# Minibinder substitutions against Ybl138

The target is Ybl138 from Escherichia coli.

Target sequence: MGRFQDGFRNGKKNIVSYYGNLLRVYLSSPVWSLVNYSLRHSQLESVSGFIAYRQKQMHTLKEIIAKPRLTGREFHDVRKIISQQVSYYDTLRSLDPENKEALQISRFLAAINGLMGDKHDDMVADDMENRQSYDAPMALDSDIRQRLELLISRFPL

Starting binder sequence: DELFLRMVEELAGNMKTSLYYMKKALDETPPEVYKEERAFYNEAKSKYEIAVAFAKRLKAKIEASQ

Backbone model:
């Protein structure tokens, strides 16, 4: 009731569009441009330019792990996405060392990245020794799947 | 300087308000609706987090030079 009467008589889609457009205005501000420029000079390549497409990668992550079985290529792609998220939170912690949430997320991501790295090494070895084809779809280990699903719930895309 | 910090803090505050209401509206719709807007929300949220962290670092730097 009240959310349709917060100064707009339009539906929820108009509320989403209105605040989205305000955010676009704020992000076009010279202040944001100066922040971004300052960050490029102190932590070049780790922050500027990658935020938006990492969101696309999180969407891709959801699509891949919705499958019951993954190929070695798909597993590797998921791990690459996780590594990008590790890089994002490492950058955030570098800027704000007191951010306990970023630390917790960073540790959670590092654990997933390590587990997937170990599994990927096993998959490569299994392929080289003809025990399991790297290109054949394989079930995703349940502990890895559970951790990835928890991560996705943290990013509600 | 202190002026830059104030400007960054104001930018972050404005973004926080817009992020709050946008998320509230998006959470009231099925997740398959407004996919582009959801992606933009998360992009903007990430930039907001960076602005807040940057402001904290800048504030600490200013206080250390006083």
């Amino acid at each position: 009731m009240g959310r349709f009467q917060d100064g707009f008589r339009n539906g929820k889609k108009n509320i989403v569009s209105y605040y989205g457009n305000l955010l676009r205005v704020y992000l076009s501000s010279p202040v944001w441009s100066l922040v971004n420029y300052s960050l490029r000079h102190s932590q070049l390549e780790s922050v500027s330019g990658f935020i938006a497409y990492r969101q696309k990668q999180m969407h891709t992550l959801k699509e891949i792990i919705a499958k019951p079985r993954l190929t070695g290529r798909e597993f590797h792609d998921v791990r690459k996405i996780i590594s990008q998220q590790v890089s994002y939170y490492d950058t955030l912690r570098s800027l704000d060392p007191e951010n306990k949430e970023a630390l917790q997320i960073s540790r959670f991501l590092a654990a997933i990245n390590g587990l997937m790295g170990d599994k990927h090494d096993d998959m490569v070895a299994d392929d080289m020794e003809n025990r399991q084809s790297y290109d054949a779809p394989m079930a995703l280990d349940s502990d890895i799947r559970q951790r990835l699903e928890l991560l996705i719930s943290r990013f509600p895309l | 300087d202190e002026l830059f910090l104030r400007m960054v803090e104001e930018l972050a505050g404005n973004m926080k308000t817009s992020l709050y209401y946008m998320k509230k509206a998006l959470d009231e719709t099925p997740p398959e609706v407004y996919k582009e807007e959801r992606a933009f929300y998360n992009e903007a949220k990430s930039k907001y987090e960076i602005a807040v962290a940057f402001a904290k670092r800048l504030k600490a730097k200013i206080e250390a030079s006083q």

None of these binders has been made or assayed, so every structure and outcome is a computed prediction.

## The first helix and the loop

Candidate 1. With the starting binder as the parent sequence, what does Y21E + E28W + A51Q do?

Result: It ranks worse. The substitutions replace binder residues lying against target Tyr19 and Lys12, and put a polar glutamine at a site beside target Trp32. The complex cannot be modelled reliably, so contacts offer no explanation.

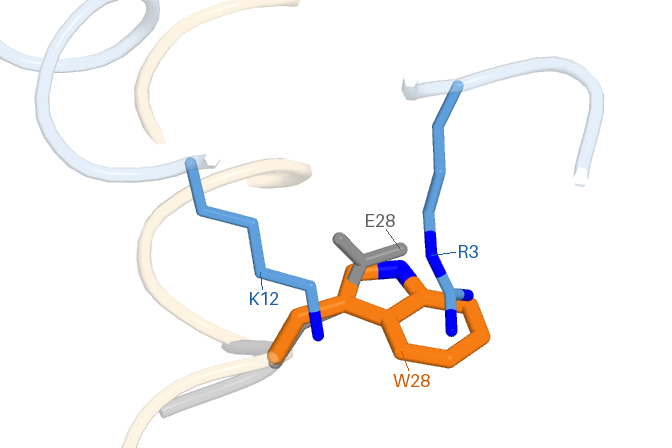
E28W overlaid on the parent's pose near target Arg3 and Lys12, with the old side chain gray, the new one orange and target residues blue. Here and below, any dashes link polar atoms that lie close in one sampled model; the description keeps to bonds found in a majority of the models.

Candidate 2. How does F4N + L11V + A25I fare?

Result: It scores far below the parent sequence, and its placement is uncertain. In the parent, binder Phe4 covers target Leu34 and Val35, while binder Leu11 meets target Tyr26, Val31 and Trp32. Shrinking both plausibly sacrifices hydrophobic contact, though the bulkier binder Ile25 could also contribute.

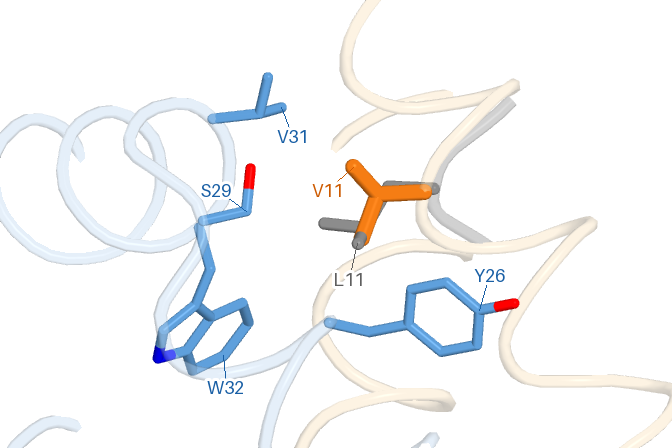
L11V overlaid on the parent's pose, with target Tyr26, Val31 and Trp32.

Candidate 3. What is the effect of L3G + Y34F + A51L?

Result: This candidate is predicted to bind more tightly and becomes the parent sequence. Binder Leu51 rests against target Trp32, which alanine only grazed. Binder Phe34 gives up tyrosine's hydrogen bond to the target Lys13 backbone but touches Lys12, Lys13 and Val16. Binder position 3 has no lasting contact either way. Better nonpolar packing is a likely cause, but no substitution is isolated.

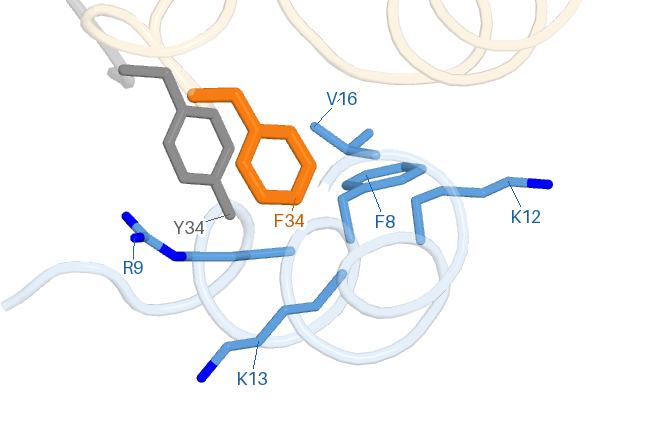
Y34F beside target Lys12, Lys13 and Val16.

## The contact faces of both helices

Candidate 4. Does L26Y + N42E + F54H help or hurt?

Result: It is expected to hurt badly. The binder shifts, and its His54 keeps only target Leu39, where phenylalanine also reached Val35 and Ser38. Binder Glu42 loses asparagine's contacts with target Pro156 and Leu157, while binder Tyr26 stays on target Val16. Histidine may be too polar for its largely hydrophobic patch.

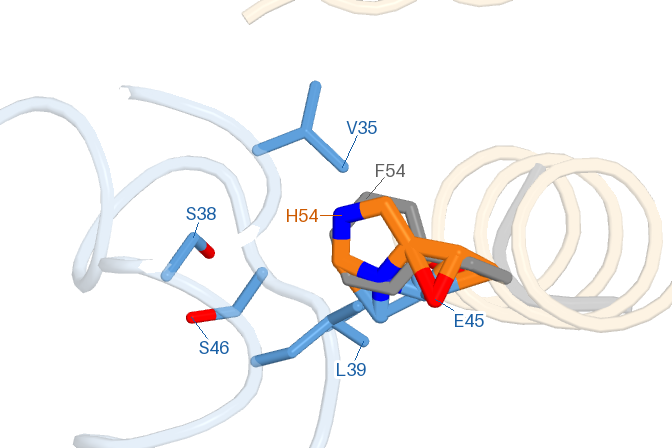
F54H near target Val35, Ser38 and Leu39.

Candidate 5. Where does S18I + L26Y + E49L rank?

Result: It ranks far worse than the parent sequence. Binder Ile18 adds target Leu22 and Tyr26 to serine's contacts, binder Leu49 settles on target Tyr88 and Thr91, and binder Tyr26 keeps target Val16. However, the binder moves, and its Met15, Leu19 and Ala25 each lose a contact. The local gains seem to cost fit elsewhere.

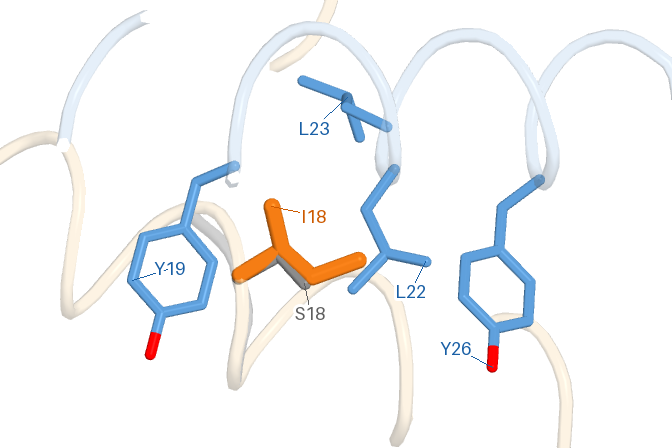
S18I among target Tyr19, Leu22, Leu23 and Tyr26.

Candidate 6. What follows from E28D + F40W + L51A?

Result: Binding is predicted to be weaker. Binder Asp28 preserves the salt bridge to target Lys12, and binder Trp40 retains phenylalanine's partners while adding a hydrogen bond to the target Gly20 backbone. Binder Ala51, though, hardly reaches target Trp32, and binder Met15 loses that ring too, making the reversal at 51 a reasonable suspect.

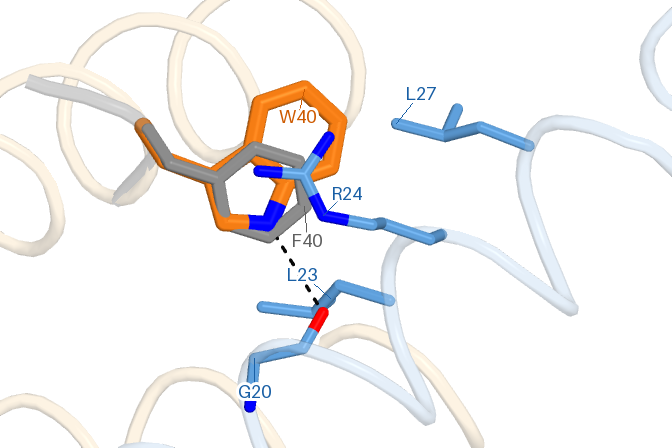
F40W against target Gly20, Leu23, Arg24 and Leu27.

Candidate 7. How does M22I + V33D + N42D compare with the parent sequence?

Result: It scores below it. Binder Asp33 gains a salt bridge to target Arg9, but binder Asp42 lets go of target Pro156 and Leu157. Binder Ile22 keeps target Tyr19 and trades Gly20 for Leu23. The new charge pair apparently cannot offset the other changes.

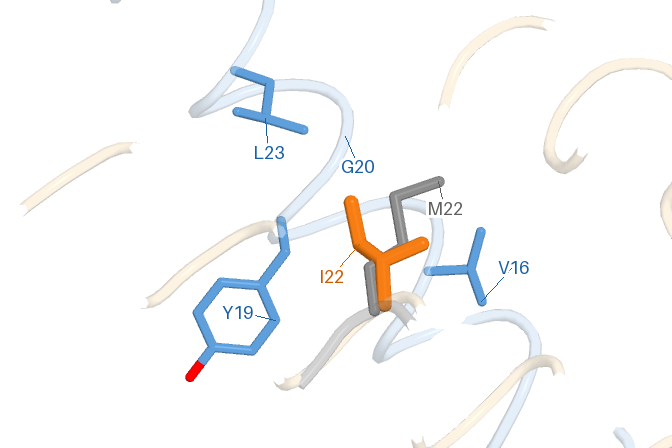
M22I near target Tyr19, Gly20 and Leu23.

Candidate 8. What happens with F34L + F40R + K56Q?

Result: The candidate is predicted to bind much more weakly. Binder Arg40 replaces a well-packed ring with a positive charge near target Arg24, probably causing repulsion. In the shifted pose, binder Leu34 holds only target Lys13, and binder Gln56 exchanges a salt bridge with target Asp96 for contacts with Tyr88 and Thr91.

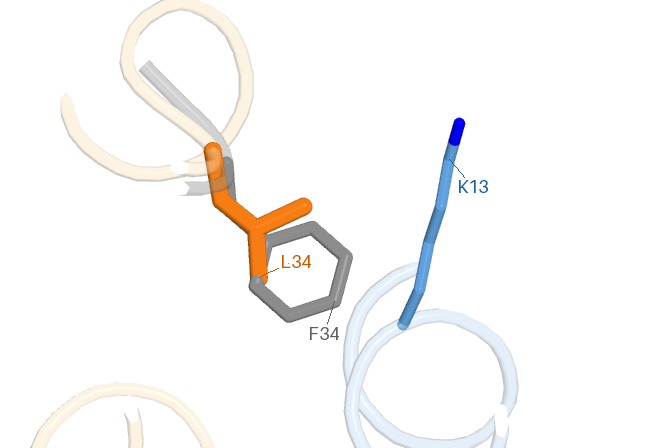
F34L beside target Lys13.

Candidate 9. What does M15Y do alone?

Result: It ranks far worse, with no dependable pose. Binder Met15 nestles among target Leu23, Tyr26, Leu27 and Trp32. A flexible nonpolar chain presumably fits this hollow better than a rigid ring with a hydroxyl tip.

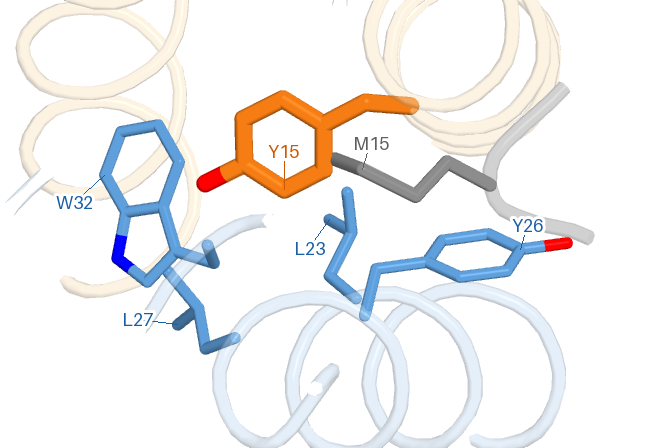
M15Y with target Leu23, Tyr26, Leu27 and Trp32.

Candidate 10. How does F4Y + N42H + A44L score?

Result: It scores far below the parent sequence. Binder Tyr4 only skims target Leu34 and Val35, and binder His42 loses the target's C-terminal end. Binder Leu44 still meets target Leu23, but its bulk may contribute to a shift that separates binder Met15 from target Trp32.

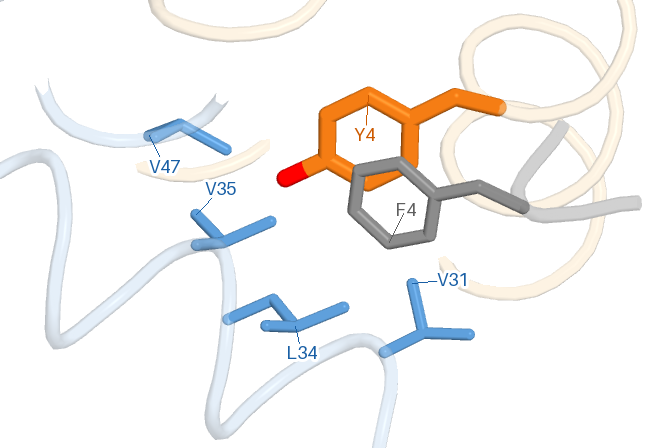
F4Y near target Val31, Leu34 and Val35.

## Polar and charged positions around the core

Candidate 11. Is N14D + E37R + E43T expected to help or hurt?

Result: It is expected to hurt. Binder Asp14 and Arg37 keep target Tyr26 and Val16, respectively, while binder Thr43 loses only glancing contacts. Elsewhere, binder Met7 leaves target Val31 and binder Asn42 leaves target Pro156. These changes identify no clear cause.

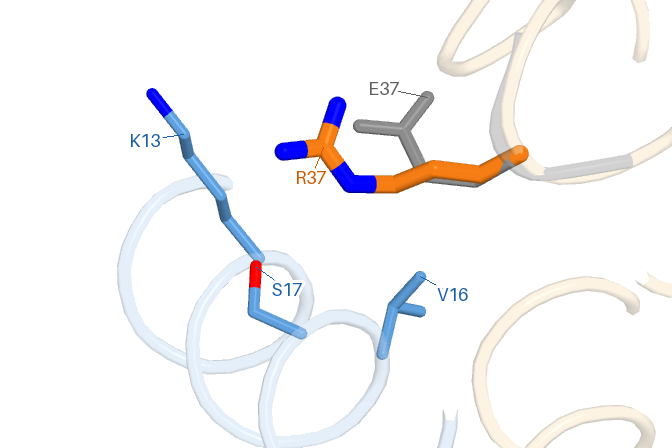
E37R beside target Lys13, Val16 and Ser17.

Candidate 12. What is the effect of E49V by itself?

Result: It ranks worse than the parent sequence. Binder Val49 presses against target Tyr88, Thr91 and Leu92, a patch that glutamate scarcely reached. The binder also repositions, moving its Phe4 from target Leu34 and Val35 to Ser38 and His41. That rearrangement may cost more than the new packing supplies.

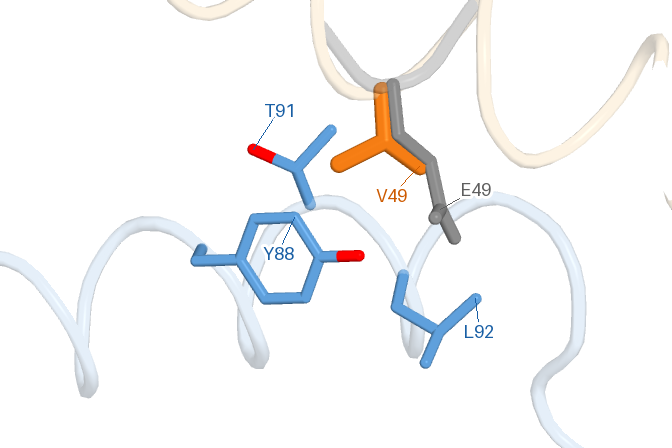
E49V against target Tyr88, Thr91 and Leu92.

Candidate 13. How does the single substitution K56N fare?

Result: It ranks about level, and the parent sequence is retained. The salt bridge from binder Lys56 to target Asp96 disappears, and asparagine merely brushes target Tyr88 in a shifted pose. The salt bridge therefore seems dispensable.

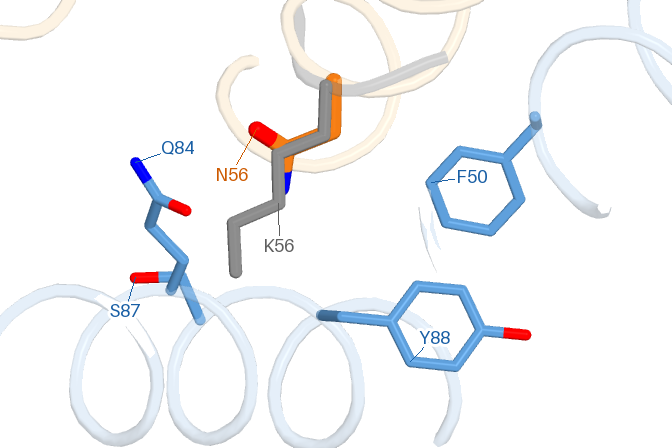
K56N near target Ser87 and Tyr88.

Candidate 14. What does E37W do alone?

Result: It is predicted to bind more tightly and joins the parent sequence. Binder Glu37 touched only target Val16, whereas tryptophan spans Val16, Ser17, Gly20 and Arg24. Glycine has no side chain, so it probably leaves room for the broad ring to lie along the target helix.

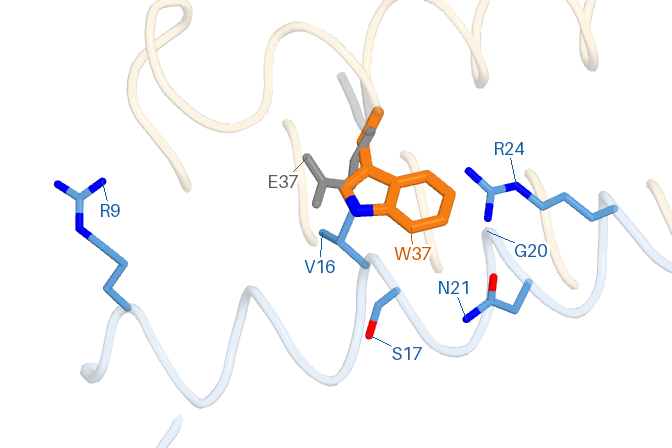
E37W alongside target Val16, Ser17, Gly20 and Arg24.

## The second helix and its neighbours

Candidate 15. Where does M15Y + K35P + F54M rank?

Result: It ranks far worse than the parent sequence. Binder Tyr15 hydrogen-bonds to target Trp32 but loses Leu27, and binder Met54 loses target Val35. Binder Pro35 replaces a lysine that had little contact. M15Y is the leading suspect, given its predicted harm alone.

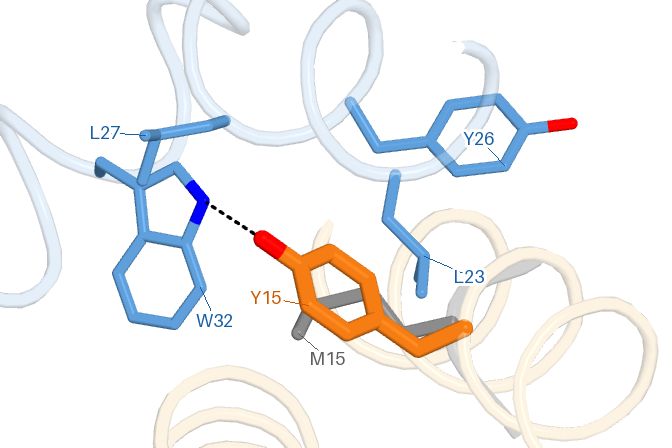
M15Y among target Leu23, Tyr26, Leu27 and Trp32.

Candidate 16. What follows from V33S + F54M + K56N?

Result: It scores far above the parent sequence and replaces it. In a shifted pose, binder Met54 keeps target Val35 and Leu39, leaves Ser38, and gains Val47 and Phe50. Binder Asn56 swaps the salt bridge to target Asp96 for hydrogen bonds to Ser87 and Thr91, while binder Ser33 releases target Arg9. Binder Asp1 also gains a hydrogen bond to target Ser42. Since K56N alone was neutral in an earlier parent, the substitutions may cooperate, but their shares cannot be separated.

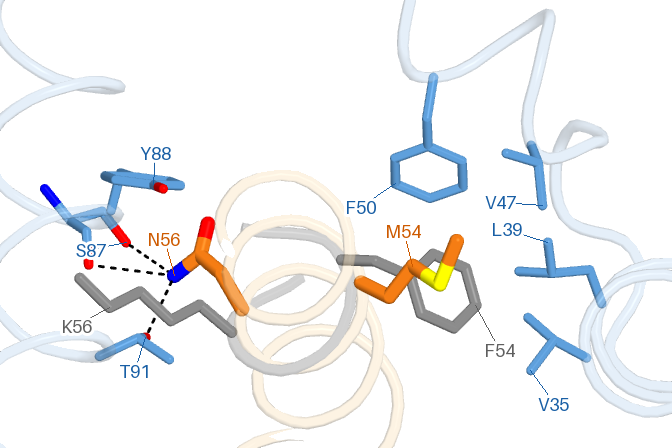
F54M + K56N with target Val35, Leu39, Val47, Phe50, Ser87 and Thr91.

Candidate 17. Does L26K + F40L + Y48K help or hurt?

Result: It is expected to hurt greatly. Binder Lys26 nearly loses target Val16, and binder Lys48 loses target Leu92, while binder Leu40 keeps phenylalanine's partners. Charged side chains are probably poor replacements at these two hydrophobic contacts.

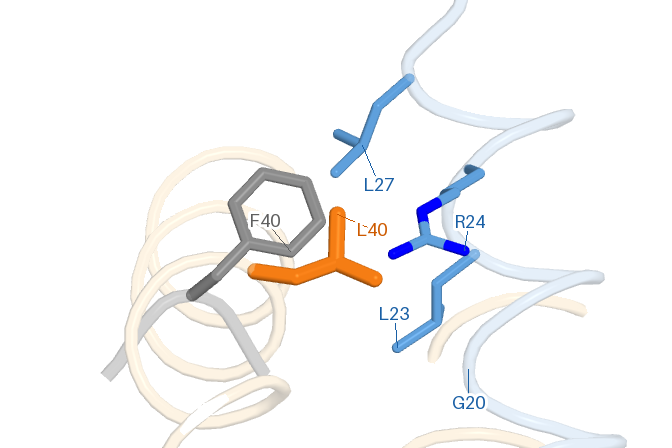
F40L against target Gly20, Leu23, Arg24 and Leu27.

Candidate 18. How does L11F + L51A + M54R compare with the parent sequence?

Result: It is predicted to bind far more weakly. No trustworthy pose emerges, so only the parent's contacts offer clues. Binder Arg54 would bring charge into a hydrophobic pocket, binder Ala51 would withdraw from target Trp32, and binder Phe11 might crowd target Tyr26 and Val31.

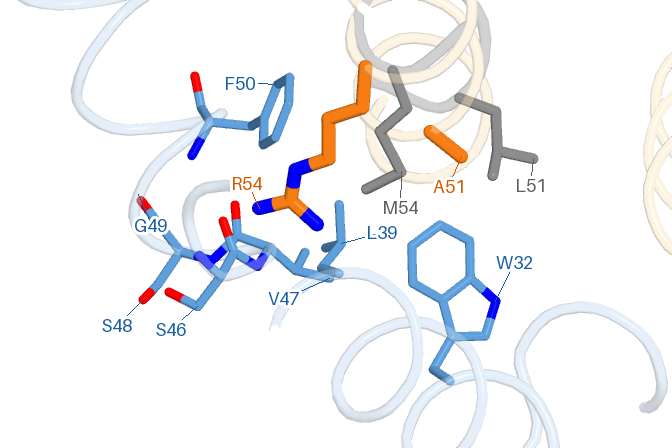
M54R + L51A overlaid on the parent's pose, with target Trp32, Leu39, Val47 and Phe50.

Candidate 19. What happens with F34A + K47F + A55L?

Result: It scores far below the parent sequence and cannot be placed with confidence. In the parent, binder Phe34 lies on target Arg9 and Lys13, binder Lys47 on target Leu27 and Trp32, and binder Ala55 near target Thr91 and Leu95. Lost packing at 34 or crowding at the other sites could be responsible.

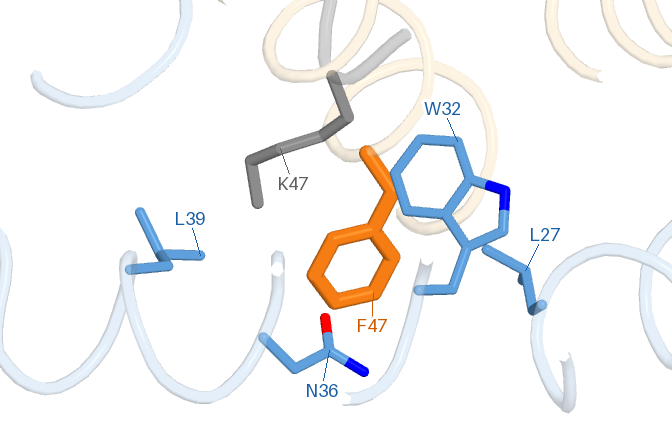
K47F near target Leu27 and Trp32.

## The whole interface

The best design is candidate 16, which ranks far better than the start and carries L3G + V33S + Y34F + E37W + A51L + F54M + K56N.

Its sequence: DEGFLRMVEELAGNMKTSLYYMKKALDETPPESFKEWRAFYNEAKSKYEILVAMANRLKAKIEASQ

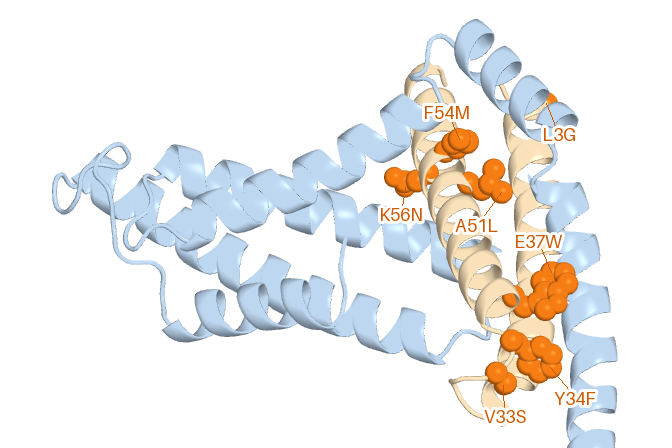
The whole final complex, with the target pale blue, the binder pale orange and side chains that differ from the start as orange spheres.

The predictions favor a binder that covers the target's hydrophobic stretch from Val16 to Leu39 with closely fitted side chains. The clearest evidence, from single substitutions, supports methionine at binder position 15, by target Leu23, Tyr26 and Leu27, and tryptophan at binder position 37, over target Gly20.

Combined substitutions lend less direct support to binder Phe4, Leu11, Leu26, Phe34 and Phe40, and to binder Leu51 against target Trp32. They also favor pairing a flexible, nonpolar binder Met54, reaching target Val47 and Phe50, with a small, polar binder Asn56 that hydrogen-bonds to target Ser87 and Thr91.

The predictions disfavor tyrosine at binder position 15 and valine at 49. More tentatively, they argue against positive charge at binder positions 26, 40, 48 and 54. An added contact or salt bridge is not enough on its own, and is best judged by how the rest of the modelled interface responds.